The target was GcvR, the glycine cleavage system transcriptional antiactivator from Nitriliruptoria, or possibly one domain of it. Its site comprised a set of strands and the neighbouring loops.

Target sequence: MGYGARMESFVLSMIGADRAGLVEALAEVVADHGGSWERSQVTEMAGVFAGVVLVRLPAERSEDFRGALEPLHDRGLLDVTVRPATVEDPPRSALTVRVEVVGADRPGIVHDVSRRLASLGVGIVDLRTWTEPAAMAETPLFKVAAVVRLPEGTDGHDVTAALEDLSGDLMVDVVVD

The starting design was a three-helix minibinder of 69 residues: MELTREERRRMAAWAHNADLVMEGRGSEIPPETRREIVEFYRRALAEGKITDRFDRRYAEKLVERLEAL

In silico complex, binder last:
């Protein structure tokens, strides 16, 4: 290896049928190529296992690593996509906030919410959505729990106002940490 | 806070009406029924029977829209 190990970072996305050993199989390939598993978010939904993983590995191992993932796909275990990543800490001035949204479930609500956040320059760090029966109505509630990064000059009240402006039905709470 | 069996039945009976109110169609609800819904939710709010914060905001909005008719 050259002058000190040059490291490259990649984001792996993975998806497959929910079955034991999927993380182990991917982690084995990472380890076999001298890589480290830095961060990940993985989950099961409706019998499907999916997620993302940030890995770092020696640059000279990167082509072999990519090739070693193909057998997982070919055997029907996991579909894995690899993307180069630049990993830096967020700017120290960036404010992250937790956003909760509740409203009547309807088609397009995620598109509307995400587009409004994008128009403010807000970055989505984490996003979970789900539906629940409503206590007082027939239409189910749609719920969002998000962690977002605010650009300078934008505060939590700007986010609340923008989201509530989408619909009079939306109830938005923003918690600043 | 706990709702009685009768209170839960009334909420369930009005679930469709709540949807109408939120769709801007509250005027389709008979005035007597609108008054019953308003009285029920005002009382439930005042007695602290609606503990979830989003449920409280929903009930407040329901009352506000019905009273504006």
């Amino acid at each position: 290896m050259g002058y000190g190990a040059r490291m490259e970072s990649f984001v792996l996305s993975m998806i497959g049928a929910d079955r034991a050993g999927l993380v182990e199989a991917l982690a084995e390939v990472v380890a076999d190529h001298g890589g480290s598993w830095e961060r990940s978010q993985v989950t099961e939904m409706a019998g499907v296992f999916a997620g993302v993983v940030l890995v770092r590995l020696p640059a000279e191992r990167s082509e072999d690593f990519r090739g070693a993932l193909e057998p997982l796909h070919d055997r029907g275990l996991l579909d894995v996509t690899v993307r180069p990543a630049t990993v830096e800490d967020p700017p120290r001035s960036a404010l992250t906030v937790r956003v909760e949204v509740v409203g009547a479930d309807r088609p397009g609500i995620v598109h509307d919410v995400s587009r409004r956040l994008a128009s403010l320059g807000v970055g989505i760090v984490d996003l979970r959505t789900w539906t629940e029966p409503a206590a007082m109505a027939e239409t189910p509630l749609f719920k969002v729990a998000a962690v977002v990064r605010l650009p300078e000059g934008t505060d939590g009240h700007d986010v609340t106002a923008a989201l509530e402006d989408l619909s009079g039905d939306l109830m938005v709470d923003v918690v600043v940490d | 806070m706990e709702l009685t069996r009768e209170e839960r039945r009334r909420m369930a009976a009005w679930a469709h009406n709540a949807d109408l109110v939120m769709e801007g169609r509250g005027s389709e609800i008979p005035p007597e029924t609108r008054r019953e819904i308003v009285e029920f939710y005002r009382r439930a709010l005042a007695e602290g029977k609606i503990t979830d914060r989003f449920d409280r905001r929903y009930a407040e909005k329901l009352v506000e829209r019905l009273e504006a008719l």

All structures and outcomes were computational predictions, not experimental measurements. Below, residues numbered 100 or higher belong to the target and all others to the binder.

Step 1 combined F54R and Y58R in helix 3 and scored far below the starting design. F54 had rested on target V102, M171 and D173, and Y58 on M136 and M171. No reliable pose emerged, possibly because two charged side chains suited this largely nonpolar surface poorly.

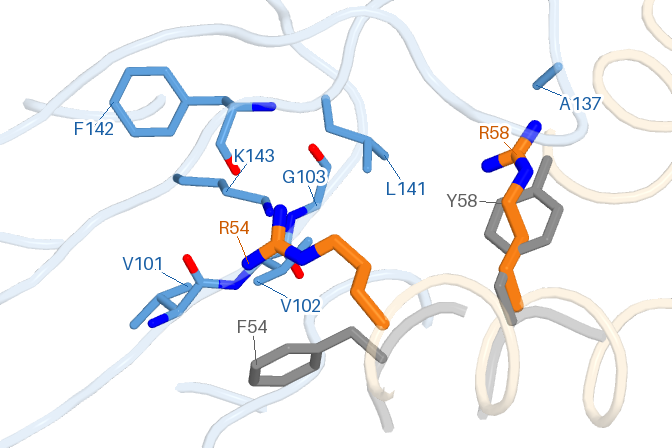
F54R and Y58R overlaid on the earlier pose near target V102, L141 and K143, with old side chains gray, new ones orange and target residues blue. Throughout, dashed lines are the polar contacts of just the one model drawn; the text follows the consensus of the predictions, so the two can differ.

Step 2 made M22L, F54Y and D55Y, which together were predicted to diminish binding sharply. M22 in helix 1 had only grazed target D169, while D55, next to F54, had lain against M136. Tyrosine at 55 may have been too bulky, but the binder's placement became uncertain and no single change could be blamed.

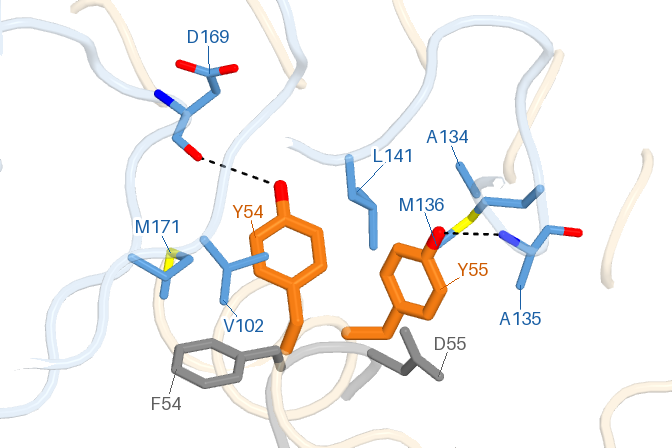
F54Y and D55Y near target V102, M136 and M171.

In step 3, D19R, Y41V and R57P came out far behind in the prediction. D19 in helix 1 had hydrogen-bonded to the backbone of target E138 and T139 and to the T139 side chain. Y41 in helix 2 had touched M136, and R57 in helix 3 had formed salt bridges with E164 and D173. The variant had no dependable binding mode, consistent with the loss of these polar groups or with proline distorting the helix.

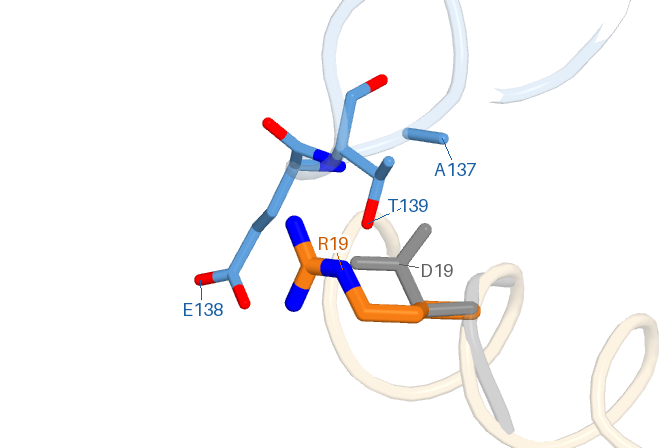
D19R overlaid on the earlier pose beside target A137, E138 and T139.

Step 4, D19H with D55R, greatly underperformed in silico. It replaced the aspartate holding the target's E138–T139 backbone and the one beside M136, and the complex could not be modelled with confidence. Histidine may have mimicked the carboxylate poorly, and arginine at 55 may have been repelled by the nearby target K143.

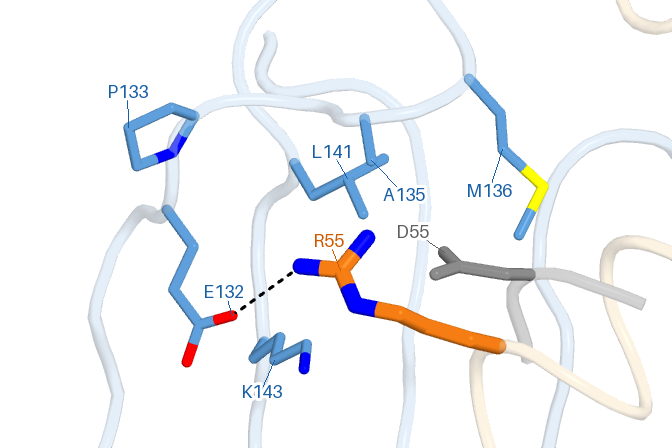
D55R near target E132, M136 and K143.

Y41M and Y58D, in step 5, scored far below the starting design. Both tyrosines had contacted target M136, and Y58 had also reached M171. No clear pose remained. A short, charged aspartate was probably a poor substitute for a ring between two methionines, although Y41M may have contributed.

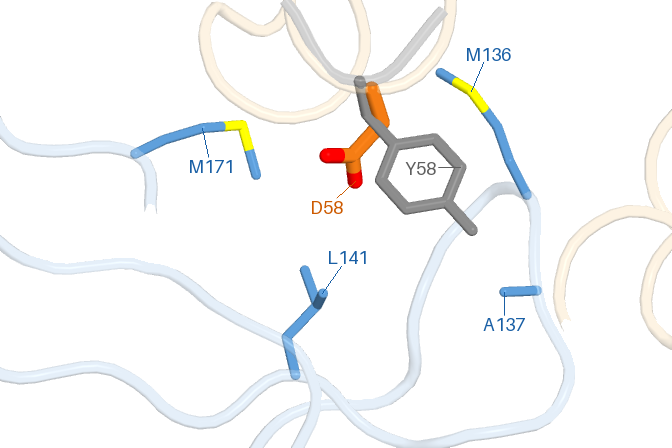
Y58D overlaid on the earlier pose near target M136, L141 and M171.

Step 6 introduced M11L, A15I and R53V and was predicted to diminish binding greatly. In helix 1, M11 had met target M136 and A15 had sat against A137 and E138, while R53 in helix 3 had paired with E100 and D173. The variant lacked a trustworthy pose. Isoleucine may have crowded the loop, and valine could not supply the salt bridges.

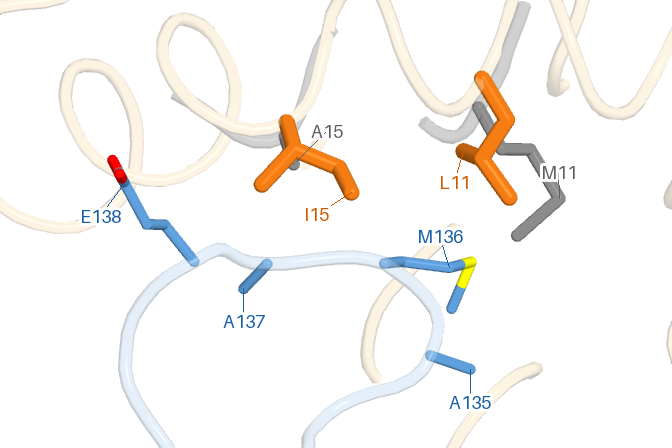
A15I and M11L along target A135, M136, A137 and E138.

With E23Q and F54D, step 7 came out ahead in the prediction and became the best design so far. Position 23 had no consistent target contact before or after. D54 stayed against target V102 and gave up M171 and D173, but formed a salt bridge with K143. Binder K61 gained contact with M171, while the A15–E138 and I50–M136 contacts and the R57–E164 salt bridge disappeared. The new charge pair was a plausible source of the gain, though it was not tested alone.

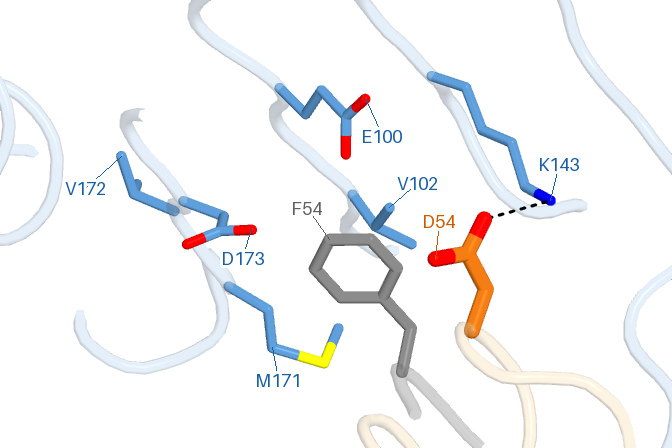
F54D among target V102, K143, M171 and D173.

Step 8 added D19E and Y41W to that design and underperformed it by a wide margin in silico. E19 retained the hydrogen bonds to target E138 and T139, and W41 still lay on M136. Binder A18 lost contact with A137, and K61 lost its hydrogen bond to the G168 backbone. The larger side chains may have nudged the binder out of position, but these modest differences did not explain so large a drop.

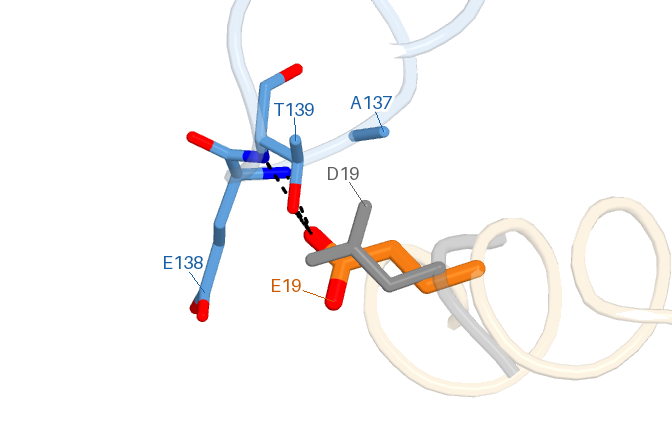
D19E beside target A137, E138 and T139.

In step 9, D54F and K61F were predicted to boost binding, and both were carried forward with Q23. The restored phenylalanine lost the salt bridge but sat differently than at the start, spreading over target E100, V101, V102, W130, K143 and V144. F61 kept the contact with M171 without lysine's hydrogen bond to G168. In helix 1, M11 reached A135 and A15 formed a backbone-to-backbone hydrogen bond with E138. The A18–A137 and A59–M136 contacts and the R53–D173 salt bridge were lost. Broader nonpolar burial on the strands probably outweighed these losses, and the value of phenylalanine at 54 appeared to depend on its surroundings.

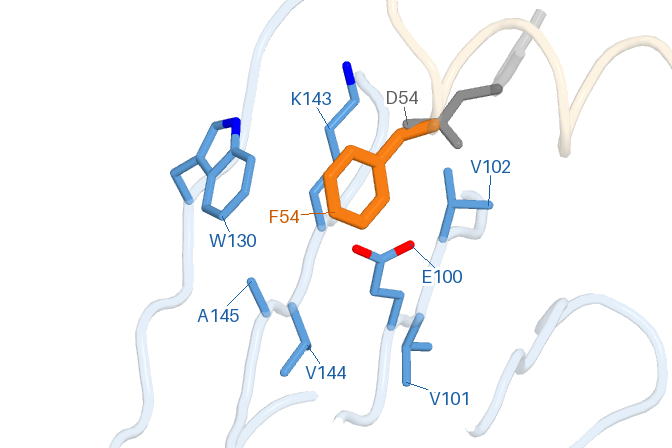
D54F against target E100, V102, W130, K143 and V144.

Step 10, F54L with F61M, scored below the best design so far. L54 still touched target E100, V102, W130 and K143 but no longer reached V101 or V144, and M61 remained on M171. Binder Y58 gained G103, while D19 lay less closely against T139. The aliphatic pair preserved the pose but seemed to cover the surface less well than the two rings.

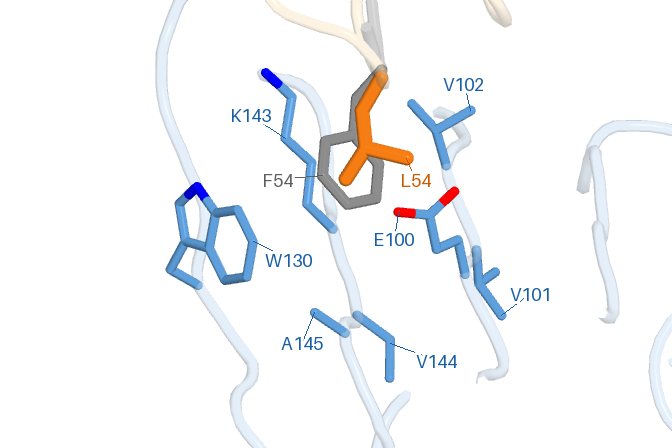
F54L near target V101, V102, W130, K143 and V144.

A12L and R57P came out far behind in the prediction at step 11. A12 in helix 1 had made only marginal contact with target A135, whereas R57 had lain across V102 and M171 and paired with D173. No convincing complex was obtained. Proline removed that charge and may have bent helix 3, and leucine may have lacked room at 12.

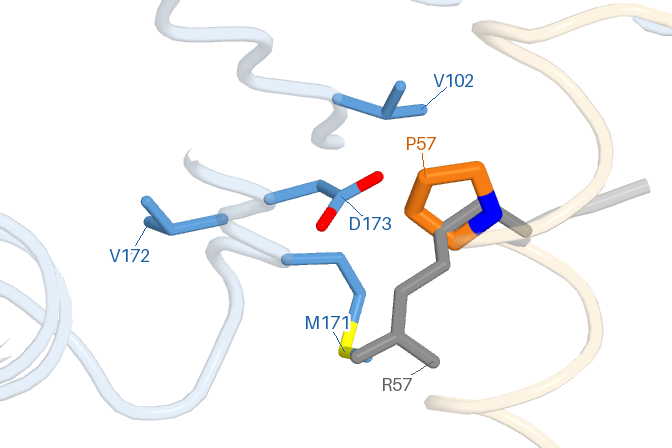
R57P near target V102, M171 and D173.

Step 12 made M1G, R5E and M22N, outperformed the best design so far in silico and replaced it. Positions 1 and 5, at the N terminus and early in helix 1, had no lasting target contact in either form. N22 brushed target A104 as well as D169. Binder Y58 gained G103 and lost A137, and H16 kept its hydrogen bond to E138 with less packing. These small shifts did not account for the improvement.

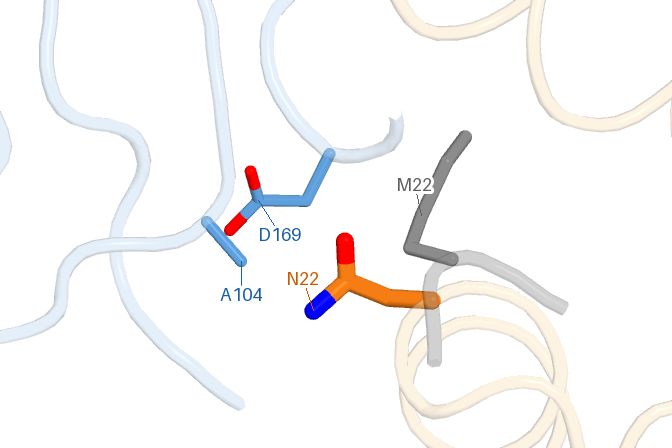
M22N near target A104 and D169.

Step 13 paired H16F with R53E and was predicted to diminish binding severely. H16 had hydrogen-bonded to target E138, and R53 had formed a salt bridge with E100. The binder no longer had a well-defined position. Phenylalanine could not make the hydrogen bond, and glutamate probably turned an attraction into a repulsion.

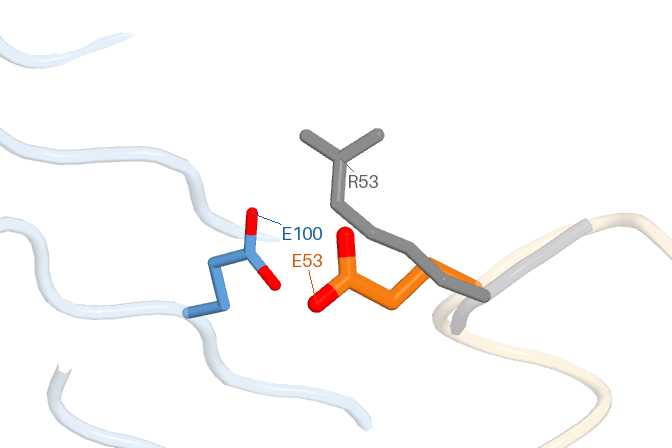
R53E overlaid on the earlier pose beside target E100.

In step 14, Y41L and R65L scored far below the best design so far. Y41 had touched target M136, and R65 in helix 3 had hydrogen-bonded to the G168 backbone, but neither leucine held a stable contact. The hydrogen bonds from A15 and H16 to E138 also vanished, as did the D55–M136 contact. New contacts of A18 with A137, N22 with A104 and F61 with D169 did not compensate, suggesting that the binder had shifted and loosened its hold on the M136 loop.

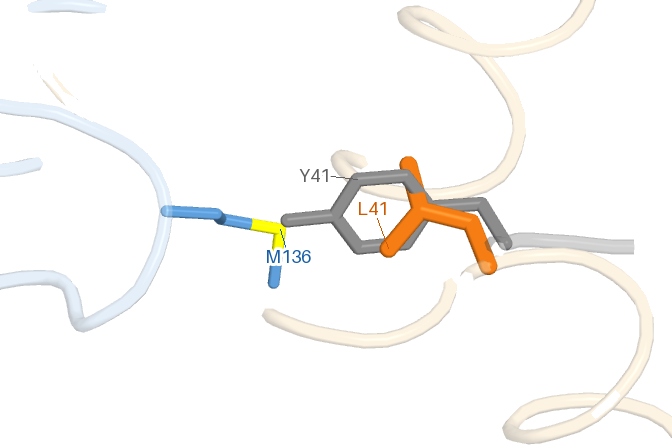
Y41L beside target M136.

Step 15, A12L with D55V, underperformed heavily in silico. A12 had sat at the edge of target A135, and D55 had by then combined its M136 contact with a salt bridge to K143. The resulting pose was unreliable. Valine could not pair with the lysine, but A12L had also appeared in the large drop of step 11, so either change may have been responsible.

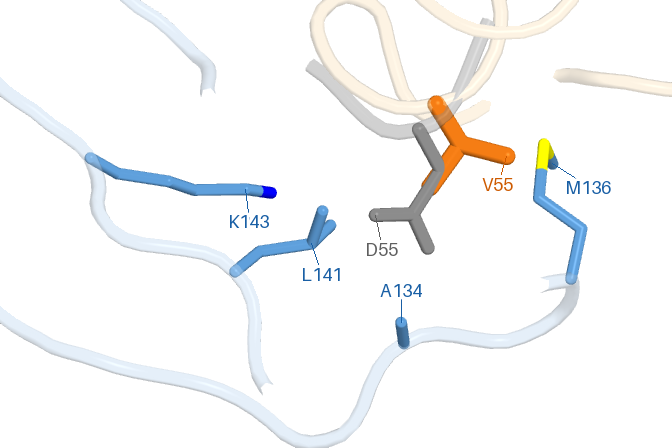
D55V near target M136, L141 and K143.

D19A and R57H, in step 16, were predicted to diminish binding strongly. D19 had held the target's E138–T139 segment, and R57 had stretched over V102 and M171 to D173. No pose could be assigned with confidence. Alanine had no side-chain hydrogen-bond acceptor, and the shorter, mostly neutral histidine was unlikely to sustain the salt bridge.

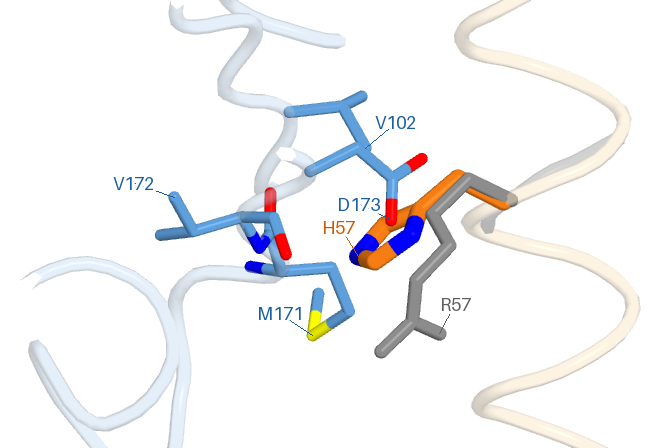
R57H overlaid on the earlier pose near target V102, M171 and D173.

Step 17 combined M11F, R57Y and L62F and came out far behind in the prediction. M11 had lain on target A135 and M136, R57 had paired with D173, and L62 in helix 3 had just reached M136. The modelled placement was again uncertain. The added rings may have crowded the interface, and tyrosine lacked the positive charge.

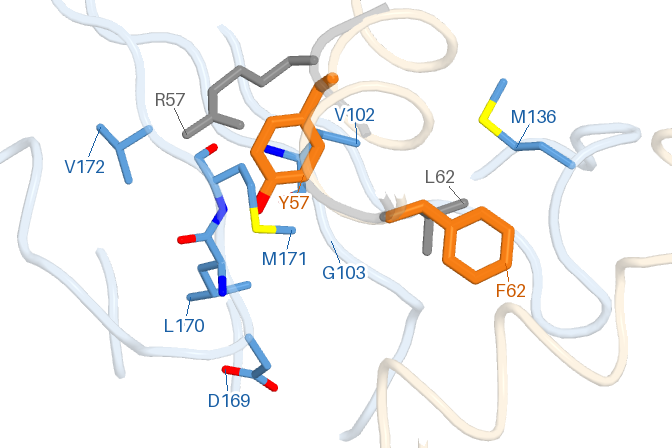
R57Y and L62F overlaid on the earlier pose near target V102, M136 and M171.

The best design overall was that of step 12. It carried M1G, R5E, M22N, E23Q and K61F, scored far above the start and had a confidently predicted interface.

Final sequence: GELTEEERRRMAAWAHNADLVNQGRGSEIPPETRREIVEFYRRALAEGKITDRFDRRYAEFLVERLEAL

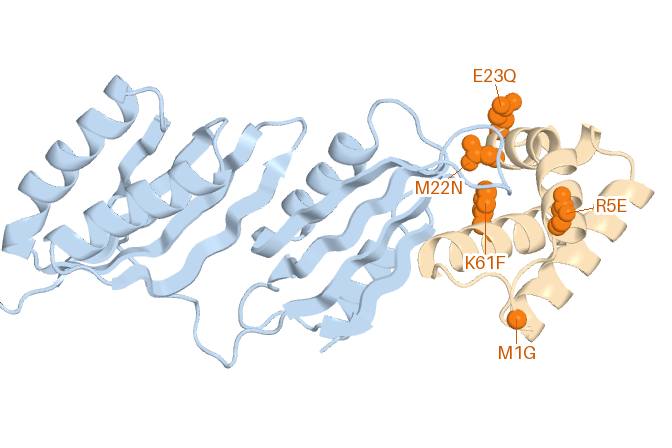
The final complex, with the target pale blue, the binder pale orange and side chains that differ from the start as orange spheres.

The predictions favored aromatic cover of the target's strands by helix 3: F54 over V102 and W130, Y58 across V102, M136, L141 and M171, and F61 on M171. Aspartate at 54 was a workable alternative beside K143. Around this core they favored complementary charges, with R53 facing E100, R57 facing D173, and D52 and D55 facing K143, while R65 bonded to the G168 backbone.

On the target's loop, the favored arrangement enclosed M136 with binder M11, Y41, D55 and Y58, kept small alanines at 12 and 15, and used H16 and a short carboxylate at 19 for hydrogen bonds to E138 and T139. Because changes always came in groups, these preferences remained inferences. The predictions disfavored variants with charge at 58, proline in helix 3, added bulk against the loop, or replacement of D19, Y41, R53, D55 or R57.